Mutations in a nanobody designed against a MarR family regulator

The target, a MarR family winged helix-turn-helix transcriptional regulator from Pseudomonadota (possibly one domain of it): MAEHIADPEADRTLTLAGDLRVALGAVIRRLRDQANPGDLTWSQKSVLSRIEREGPATISALARAEGVRPQSMGATVSGLETAGWLHGAPDPNDGRQTVLSLTPACVDMIRA

The starting nanobody: EVQLVESGGGLVQAGGSLRLSCVASGIDVERDHLAWYRQPPGNERDWVATIYIKYIRYADSVKGRFTVSRDNAKNTLYLQMNSLEPEDTATYYCWDGRKEIWGQGTLVTVSS

Predicted structure:
Amino acid sequence: MAEHIADPEADRTLTLAGDLRVALGAVIRRLRDQANPGDLTWSQKSVLSRIEREGPATISALARAEGVRPQSMGATVSGLETAGWLHGAPDPNDGRQTVLSLTPACVDMIRA
Amino acid sequence: EVQLVESGGGLVQAGGSLRLSCVASGIDVERDHLAWYRQPPGNERDWVATIYIKYIRYADSVKGRFTVSRDNAKNTLYLQMNSLEPEDTATYYCWDGRKEIWGQGTLVTVSS
């Protein structure tokens, strides 16, 4: 007897569900960020606090200290730079390394 | 106009002391990532000390002998150098990591 034929509608449904899960994940992340405008994430607060306590640092040093991968730290740092809390400058003795420090706005915020 | 101007260099006997000044314009010494570097004759520029908010660090070769400080009212960074040795002979530079600028340098010569 012929086998059960795969249900084309079920196959399309599984593909759509996967696409929806990915799209919903992106929407949820965007809504979370909008729901907390001006609030820093735990990771962002930890990075700023560490630089304030321990001085300027590279992404690699921050990643090791925070226990995350450099790519994840790169994203955290990029967000803080875009928001105006961090500034990156080349190390005078090794221009391949970028050293991150708090902006004047961040220093003022910490002192308030 | 953004500028760093060092002064206070000169000739001093081994065991003596000097105080270097770095007067800043267009830079906020209280908030910026500031450092002293030195370039011995015929050699590369070496890091000496960093001051950044409350973070202060020294190169091993100068710990206990040099002290970095600042006067926010005069917008001036200082380097107090005690127990000077002939190996401390160099041109000393002030550096701002946010504006990525150097001063002109001030020559310190320590004679034996």
């Amino acid at each position: 007897m012929a086998e059960h034929i795969a249900d084309p509608e079920a196959d399309r449904t599984l593909t759509l569900a996967g696409d929806l899960r990915v799209a919903l994940g992106a929407v949820i992340r965007r809504l979370r960020d909008q729901a907390n405008p001006g609030d820093l994430t735990w990771s962002q607060k930890s990075v700023l606090s560490r630089i304030e306590r321990e001085g300027p640092a590279t992404i690699s040093a921050l990643a090791r200290a925070e226990g995350v991968r450099p790519q994840s730290m790169g994203a955290t740092v990029s967000g803080l730079e875009t928001a105006g809390w961090l500034h990156g400058a080349p190390d005078p003795n090794d221009g391949r390394q970028t050293v991150l420090s708090l902006t004047p706005a961040c220093v003022d915020m910490i002192r308030a | 106009e953004v500028q760093l101007v060092e002064s206070g260099g000169g000739l001093v006997q081994a065991g003596g002391s000097l105080r270097l000044s770095c007067v800043a314009s267009g830079i906020d010494v209280e908030r910026d990532h500031l450092a002293w570097y030195r370039q011995p004759p015929g050699n590369e520029r070496d890091w000496v000390a960093t001051i950044y908010i409350k973070y202060i660090r020294y190169a091993d070769s100068v710990k206990g002998r040099f002290t970095v400080s600042r006067d926010n009212a005069k917008n001036t960074l200082y380097l107090q150098m005690n127990s000077l040795e002939p190996e401390d002979t160099a041109t000393y530079y002030c550096w701002d990591g946010r504006k990525e600028i150097w001063g002109q340098g001030t020559l310190v010569t320590v004679s034996s």

The site lay on the target's strands around His87 to Pro90 and Val99 to Leu102, the loop between them, the helix carrying Pro104, Val107, Asp108 and Arg111, and the turn from Glu54 to Pro56. All structures and binding effects were computed from modelled interfaces, and none was measured. Numbering runs sequentially along each chain, without an antibody scheme. Each candidate was made from, and compared with, the best design so far, called the template.

Candidate 1. The nanobody's Tyr52 to Gln, in CDR2, greatly enhanced predicted binding. The starting design could not be placed on the target with confidence, whereas here Gln52 lay against target Leu102 and hydrogen-bonded to its backbone. A slim, flexible amide can probably reach a strand's backbone more easily than a bulky ring can. This became the template.

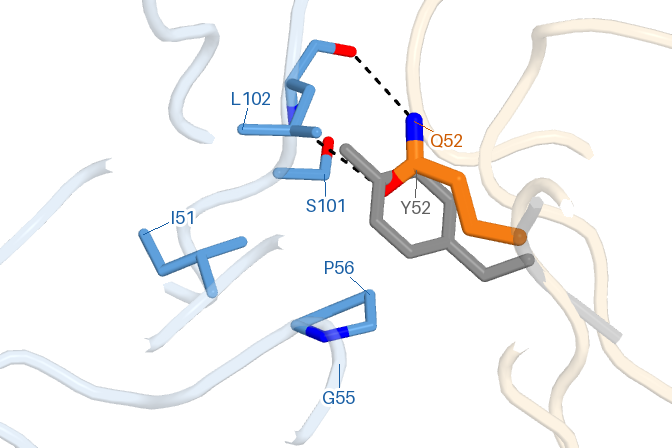
Tyr52 to Gln near target Pro56, Ser101 and Leu102, with the old side chain gray, the new one orange and target residues blue. Dashes in these pictures mark polar contacts in a single prediction; a bond that most other predictions lack is treated as absent in the text.

Candidate 2. With Gly97 to Met in CDR3, predicted affinity was sharply lowered. Gly97 had made a backbone hydrogen bond to target His87, and the mutant had no reliable placement. So close to the target's strand, there may have been no room for a long side chain. The template stayed.

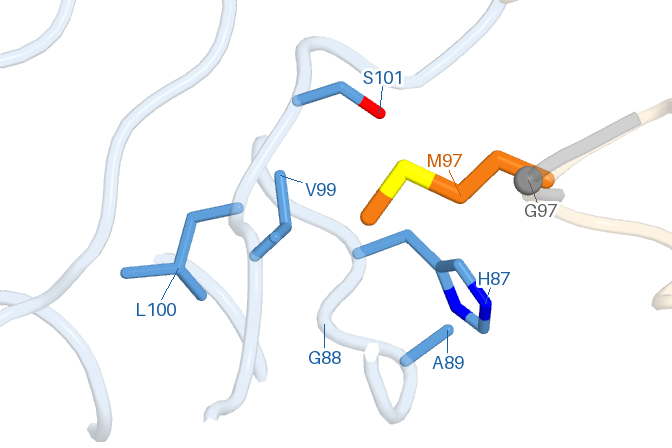
Gly97 to Met beside target His87, Gly88 and Ala89.

Candidate 3. Here Asp32 to Pro in CDR1 cut modelled binding severely and was dropped. Asp32 had only grazed target Pro104, so that contact hardly explained why the complex became uncertain. Proline restricts the backbone and removes its amide hydrogen, which may have distorted the loop.

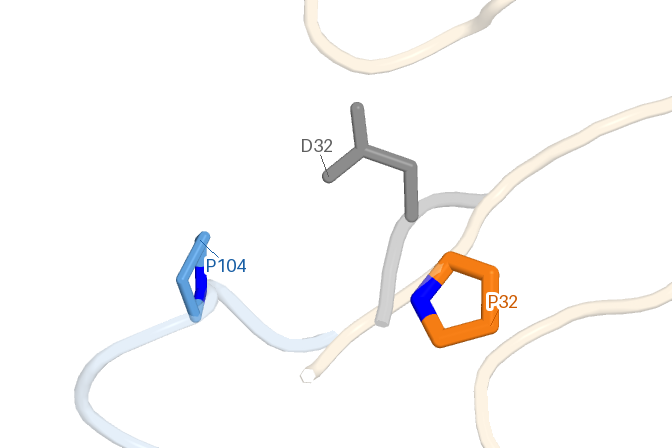
Asp32 to Pro near target Pro104, with the variant laid onto the earlier design's pose.

Candidate 4. Introduced into CDR1, His33 to Tyr badly compromised the computed affinity. His33 had rested against target Pro56 and Ser101, but with tyrosine no dependable binding mode emerged. The hydroxyl at the ring's far end may have fitted poorly between those residues. His33 was kept.

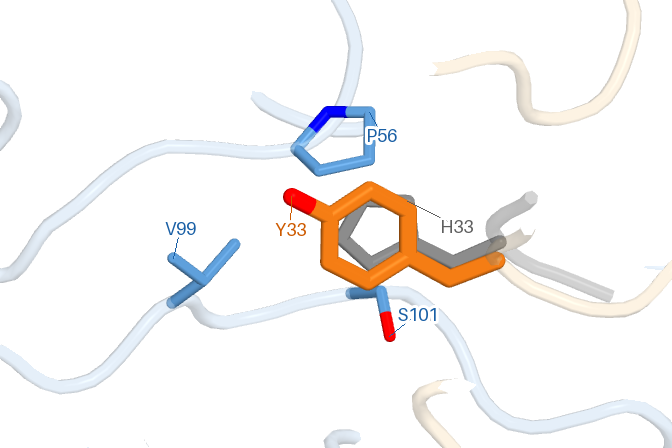
His33 to Tyr beside target Pro56, Val99 and Ser101.

Candidate 5. For Arg31 to Gly, Ile53 to Val and Arg98 to Lys together, binding was expected to fall steeply. Arg31 in CDR1 had lain across target Pro104 and Val107 and formed a salt bridge with Asp108, although it sat near the like charge of target Arg111. Ile53 in CDR2 had touched target Val107, while Arg98 in CDR3 had met target Pro104 and bonded to His87 through its backbone. All three side chains shrank and the pose became unreliable, but the blame could not be divided. None was carried forward.

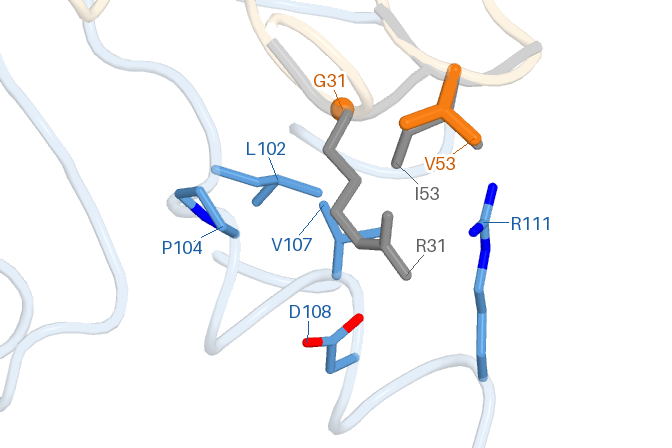
Arg31 to Gly and Ile53 to Val near target Pro104, Val107 and Asp108, with the variant laid onto the earlier design's pose.

Candidate 6. The Arg98 to Tyr form was predicted to grip the target more tightly. Tyr98 kept the backbone hydrogen bond to target His87 and the contact with Pro104, and it also settled against His87 and Thr103. Elsewhere, the nanobody's His33 gained a hydrogen bond to target Ser101. A broad, rigid ring plausibly covered this patch better than a flexible charged chain. This became the template.

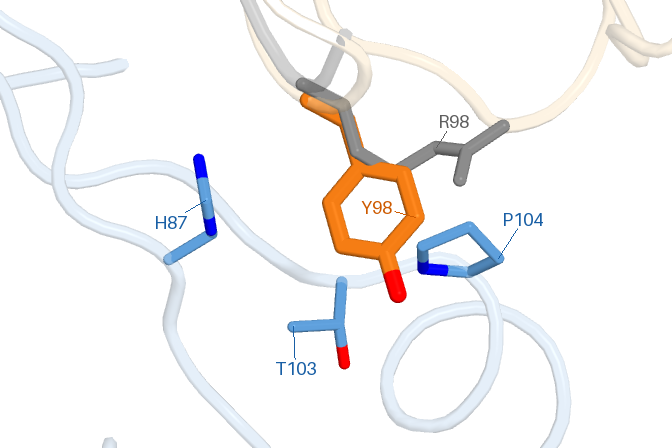
Arg98 to Tyr beside target His87, Thr103 and Pro104.

Candidate 7. Arg31 to Pro greatly diminished predicted binding. Arg31 had stretched over target Pro104, Val107 and Asp108, pairing with the aspartate's charge, and the mutant could not be positioned convincingly. Proline removed that reach and probably also forced an awkward shape on CDR1. The template was unchanged.

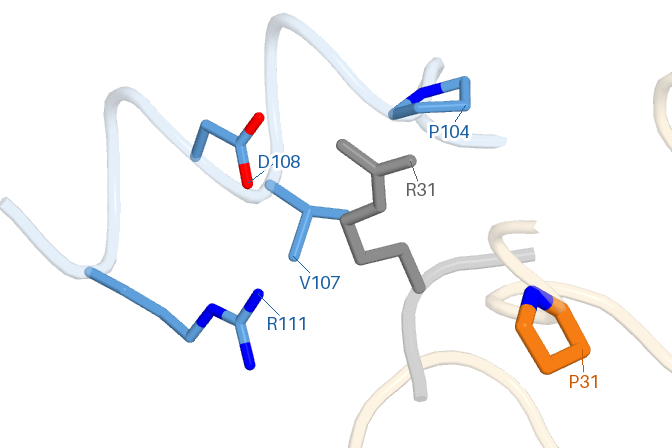
Arg31 to Pro near target Pro104, Val107, Asp108 and Arg111, with the variant laid onto the earlier design's pose.

Candidate 8. With Arg31 to Ser, Asp32 to Asn and Gly97 to Ala, modelled affinity was lowered. Ser31 retained only target Val107, giving up Pro104 and the salt bridge to Asp108. Asn32 brushed target Pro104 much as aspartate had. Ala97 made a backbone hydrogen bond to target His87, where this template's glycine only skimmed His87 and Ala89. Thinner coverage of the helix was a plausible cause, though no mutation was isolated. The set was discarded.

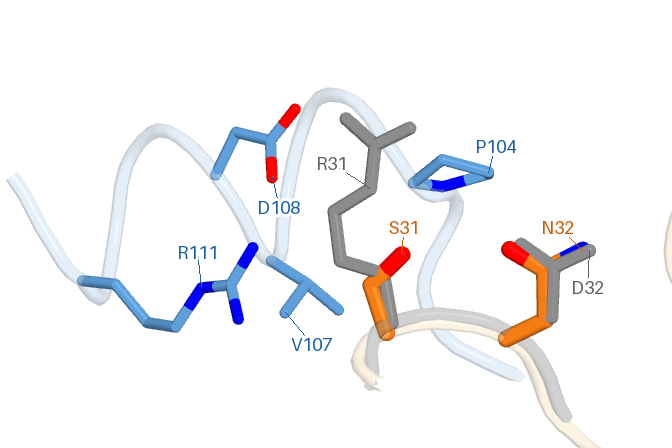
Arg31 to Ser and Asp32 to Asn near target Pro104, Val107 and Asp108.

Candidate 9. Here Lys54 to Arg in CDR2 kept computed binding about steady. Neither side chain made a lasting contact with the target, so exchanging one positive residue for another presumably mattered little. Lys54 remained.

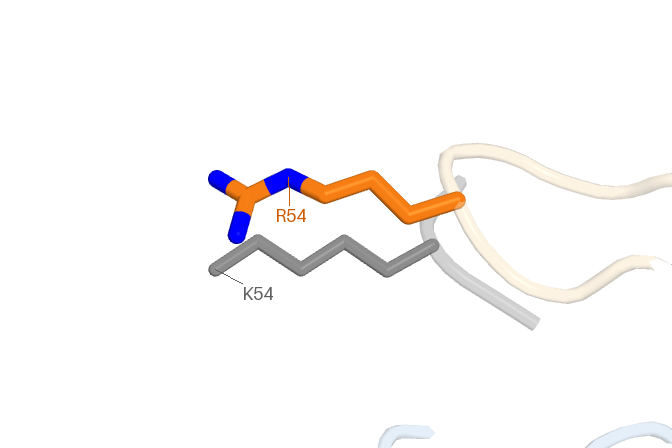
Lys54 to Arg, with no target residue close enough to be drawn.

Candidate 10. Introduced into CDR3, Tyr98 to Lys severely compromised the predicted affinity. The ring had covered target His87, Thr103 and Pro104, and without it the nanobody found no trustworthy placement. Lysine lacks the flat face that tyrosine has, and that even arginine offers at its tip, which may explain the loss. The result also suggested that Lys98 contributed to the drop in candidate 5. Tyr98 was kept.

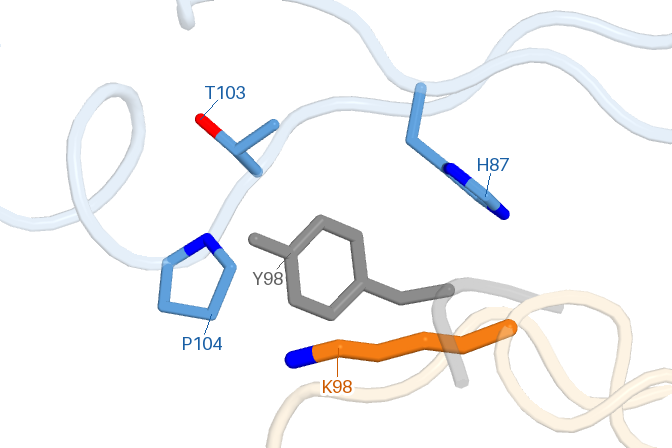
Tyr98 to Lys beside target His87, Thr103 and Pro104.

Candidate 11. For Tyr98 to Glu, binding was expected to fall a long way. The ring's contacts with target His87, Thr103 and Pro104 again gave way to an uncertain complex. Since both lysine and glutamate fared badly, the missing surface seemed more important than the sign of the charge. The template stayed.

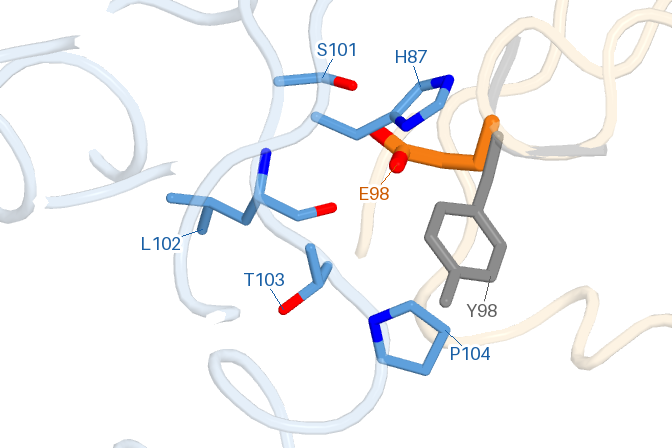
Tyr98 to Glu near target His87, Thr103 and Pro104, with the variant laid onto the earlier design's pose.

Candidate 12. The Arg31 to Thr form was predicted to grip the target about as tightly. Thr31 still touched target Pro104 and Val107. It lost the salt bridge to Asp108, but also escaped the nearby positive charge of target Arg111, and these effects may have cancelled. The salt bridge therefore looked dispensable. Arg31 stayed in the template.

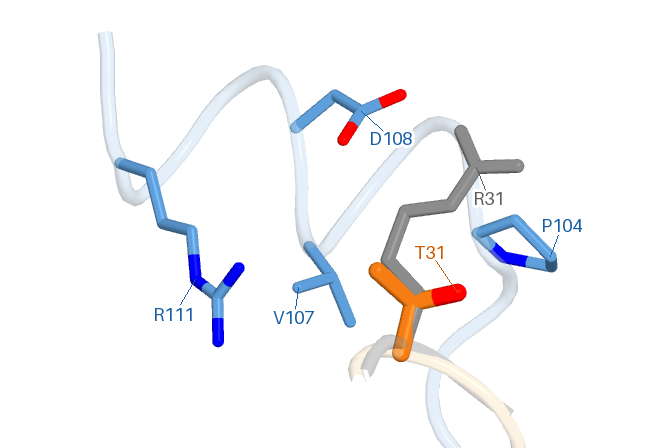
Arg31 to Thr beside target Pro104, Val107, Asp108 and Arg111.

Candidate 13. Arg31 to Lys, His33 to Phe and Lys54 to Arg together roughly preserved modelled binding. Lys31 kept arginine's contacts and its salt bridge to target Asp108, without the close approach to Arg111. Phe33 lost the hydrogen bond to target Ser101 but lay against Pro56, Val99 and Ser101, while Arg54 stayed clear of the target. Gains and losses may have balanced. Phenylalanine's fit hinted that the hydroxyl had been the trouble with Tyr33, although the surrounding sequence differed. None was adopted.

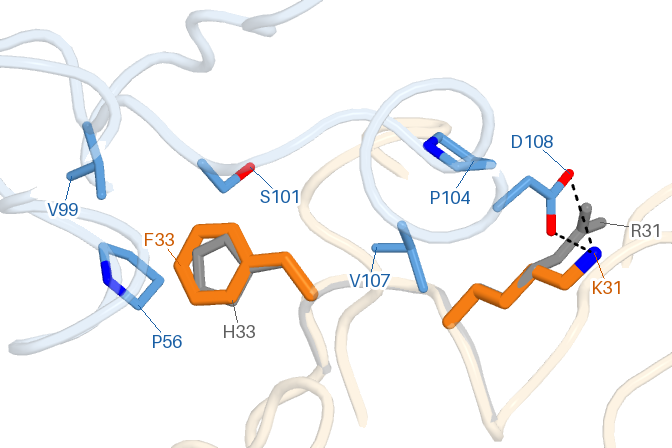
Arg31 to Lys and His33 to Phe near target Pro56, Val99, Ser101 and Asp108, with the old binder laid onto the new pose.

Candidate 14. With Arg31 to Val, predicted affinity was lowered. Like threonine, valine touched target Pro104 and Val107 and lost Asp108, but this time the nanobody's Glu30 also stopped packing against target Arg111. Valine has a methyl where threonine has a hydroxyl, so some polarity may be useful beside these charged residues. The mutation was dropped.

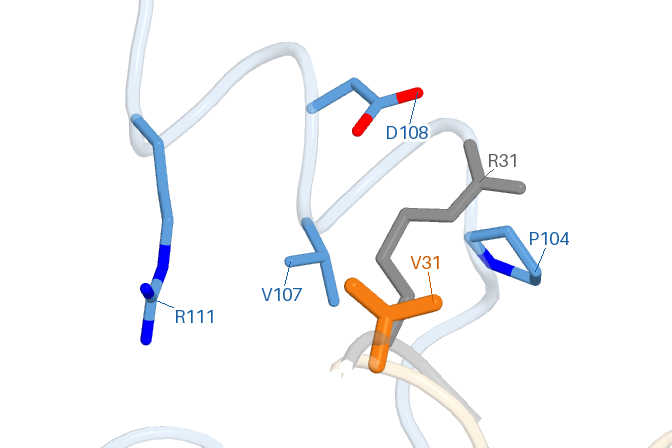
Arg31 to Val beside target Pro104, Val107, Asp108 and Arg111.

Candidate 15. Here Tyr98 to Thr reduced computed binding. Thr98 held the backbone hydrogen bond to target His87 and still met Pro104, but no longer lay against His87 or Thr103. The small neutral side chain apparently let the loop stay in place while covering too little of the patch. Tyr98 remained.

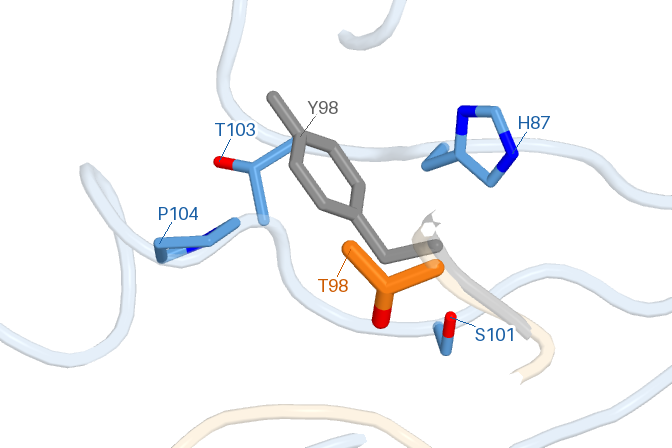
Tyr98 to Thr beside target His87, Thr103 and Pro104.

Candidate 16. Introduced at the same position, Tyr98 to His heavily compromised the expected affinity. His98 still touched target His87, Thr103 and Pro104, but the backbone hydrogen bond to His87 was gone and a bond to the backbone of target Leu102 appeared. The smaller, more polar ring may have pulled the loop out of position, though the contacts did not fully explain so large a drop. The template stayed.

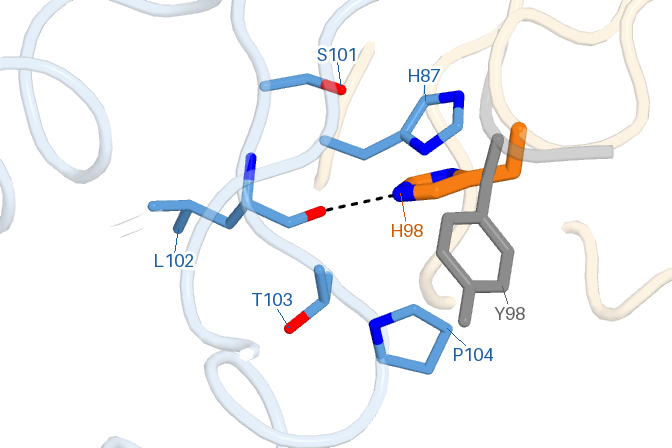
Tyr98 to His beside target His87, Leu102, Thr103 and Pro104.

Candidate 17. For Glu30 to Asp, Arg31 to Lys and Tyr55 to His together, binding was expected to rise. Asp30 in CDR1 kept the salt bridge to target Arg111 and traded packing against it for a backbone hydrogen bond. Lys31 held target Pro104, Val107 and the salt bridge to Asp108, without crowding Arg111. In CDR2, Tyr55 had rested on target Glu54, Gly55 and Pro56; His55 gave up Pro56 but hydrogen-bonded to the backbone of Glu54. Elsewhere, the nanobody's Arg45 gained a hydrogen bond to target Asn93, and its Gln52 reached target Pro56. Better polar pairing was a plausible reason, but no single mutation could be credited. All three were carried forward.

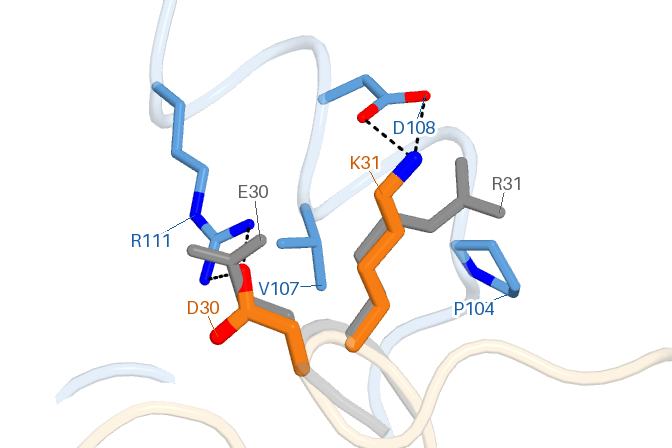
Arg31 to Lys and Glu30 to Asp beside target Pro104, Val107, Asp108 and Arg111.

Candidate 17 was the best design overall, with a confidently modelled interface and far better predicted binding than the start. It carried Asp30, Lys31, Gln52, His55 and Tyr98.

The final nanobody: EVQLVESGGGLVQAGGSLRLSCVASGIDVDKDHLAWYRQPPGNERDWVATIQIKHIRYADSVKGRFTVSRDNAKNTLYLQMNSLEPEDTATYYCWDGYKEIWGQGTLVTVSS

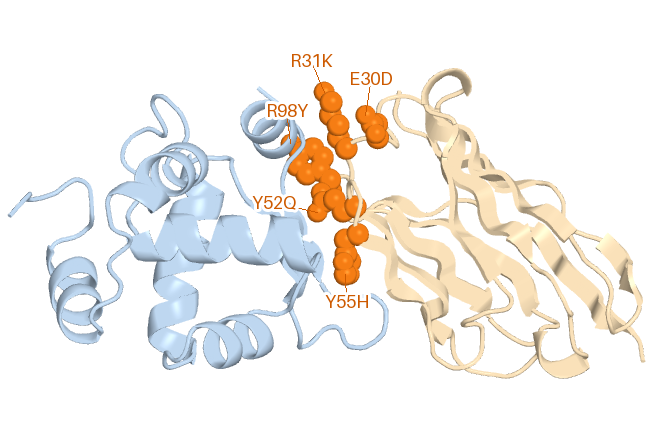
The final complex, with the target pale blue, the nanobody pale orange and the side chains that differ from the start as orange spheres.

For this target, the predictions most clearly favored glutamine at nanobody position 52, bonded to the backbone of target Leu102, and tyrosine at 98, covering target His87, Thr103 and Pro104 with its backbone bonded to His87. Along the target's helix, they favored an acidic residue at 30 opposite Arg111, and a polar residue at 31 able to cover Pro104 and Val107. Lysine or arginine there also paired with target Asp108, but threonine sufficed. Position 33 suited histidine, or perhaps phenylalanine, against target Pro56 and Ser101, and position 97 seemed best left small. His55 fitted beside target Glu54, though it was never tried alone.

The nanobody's Tyr37, Arg45, Trp95 and Trp102 gathered around target Pro92, Glu100 bonded to target His87, and Ile53 met target Val107, but their individual importance was not tested. Position 54 accepted either lysine or arginine. The predictions argued against proline at 31 or 32, valine at 31, tyrosine at 33, methionine at 97, and every alternative to tyrosine tried at 98.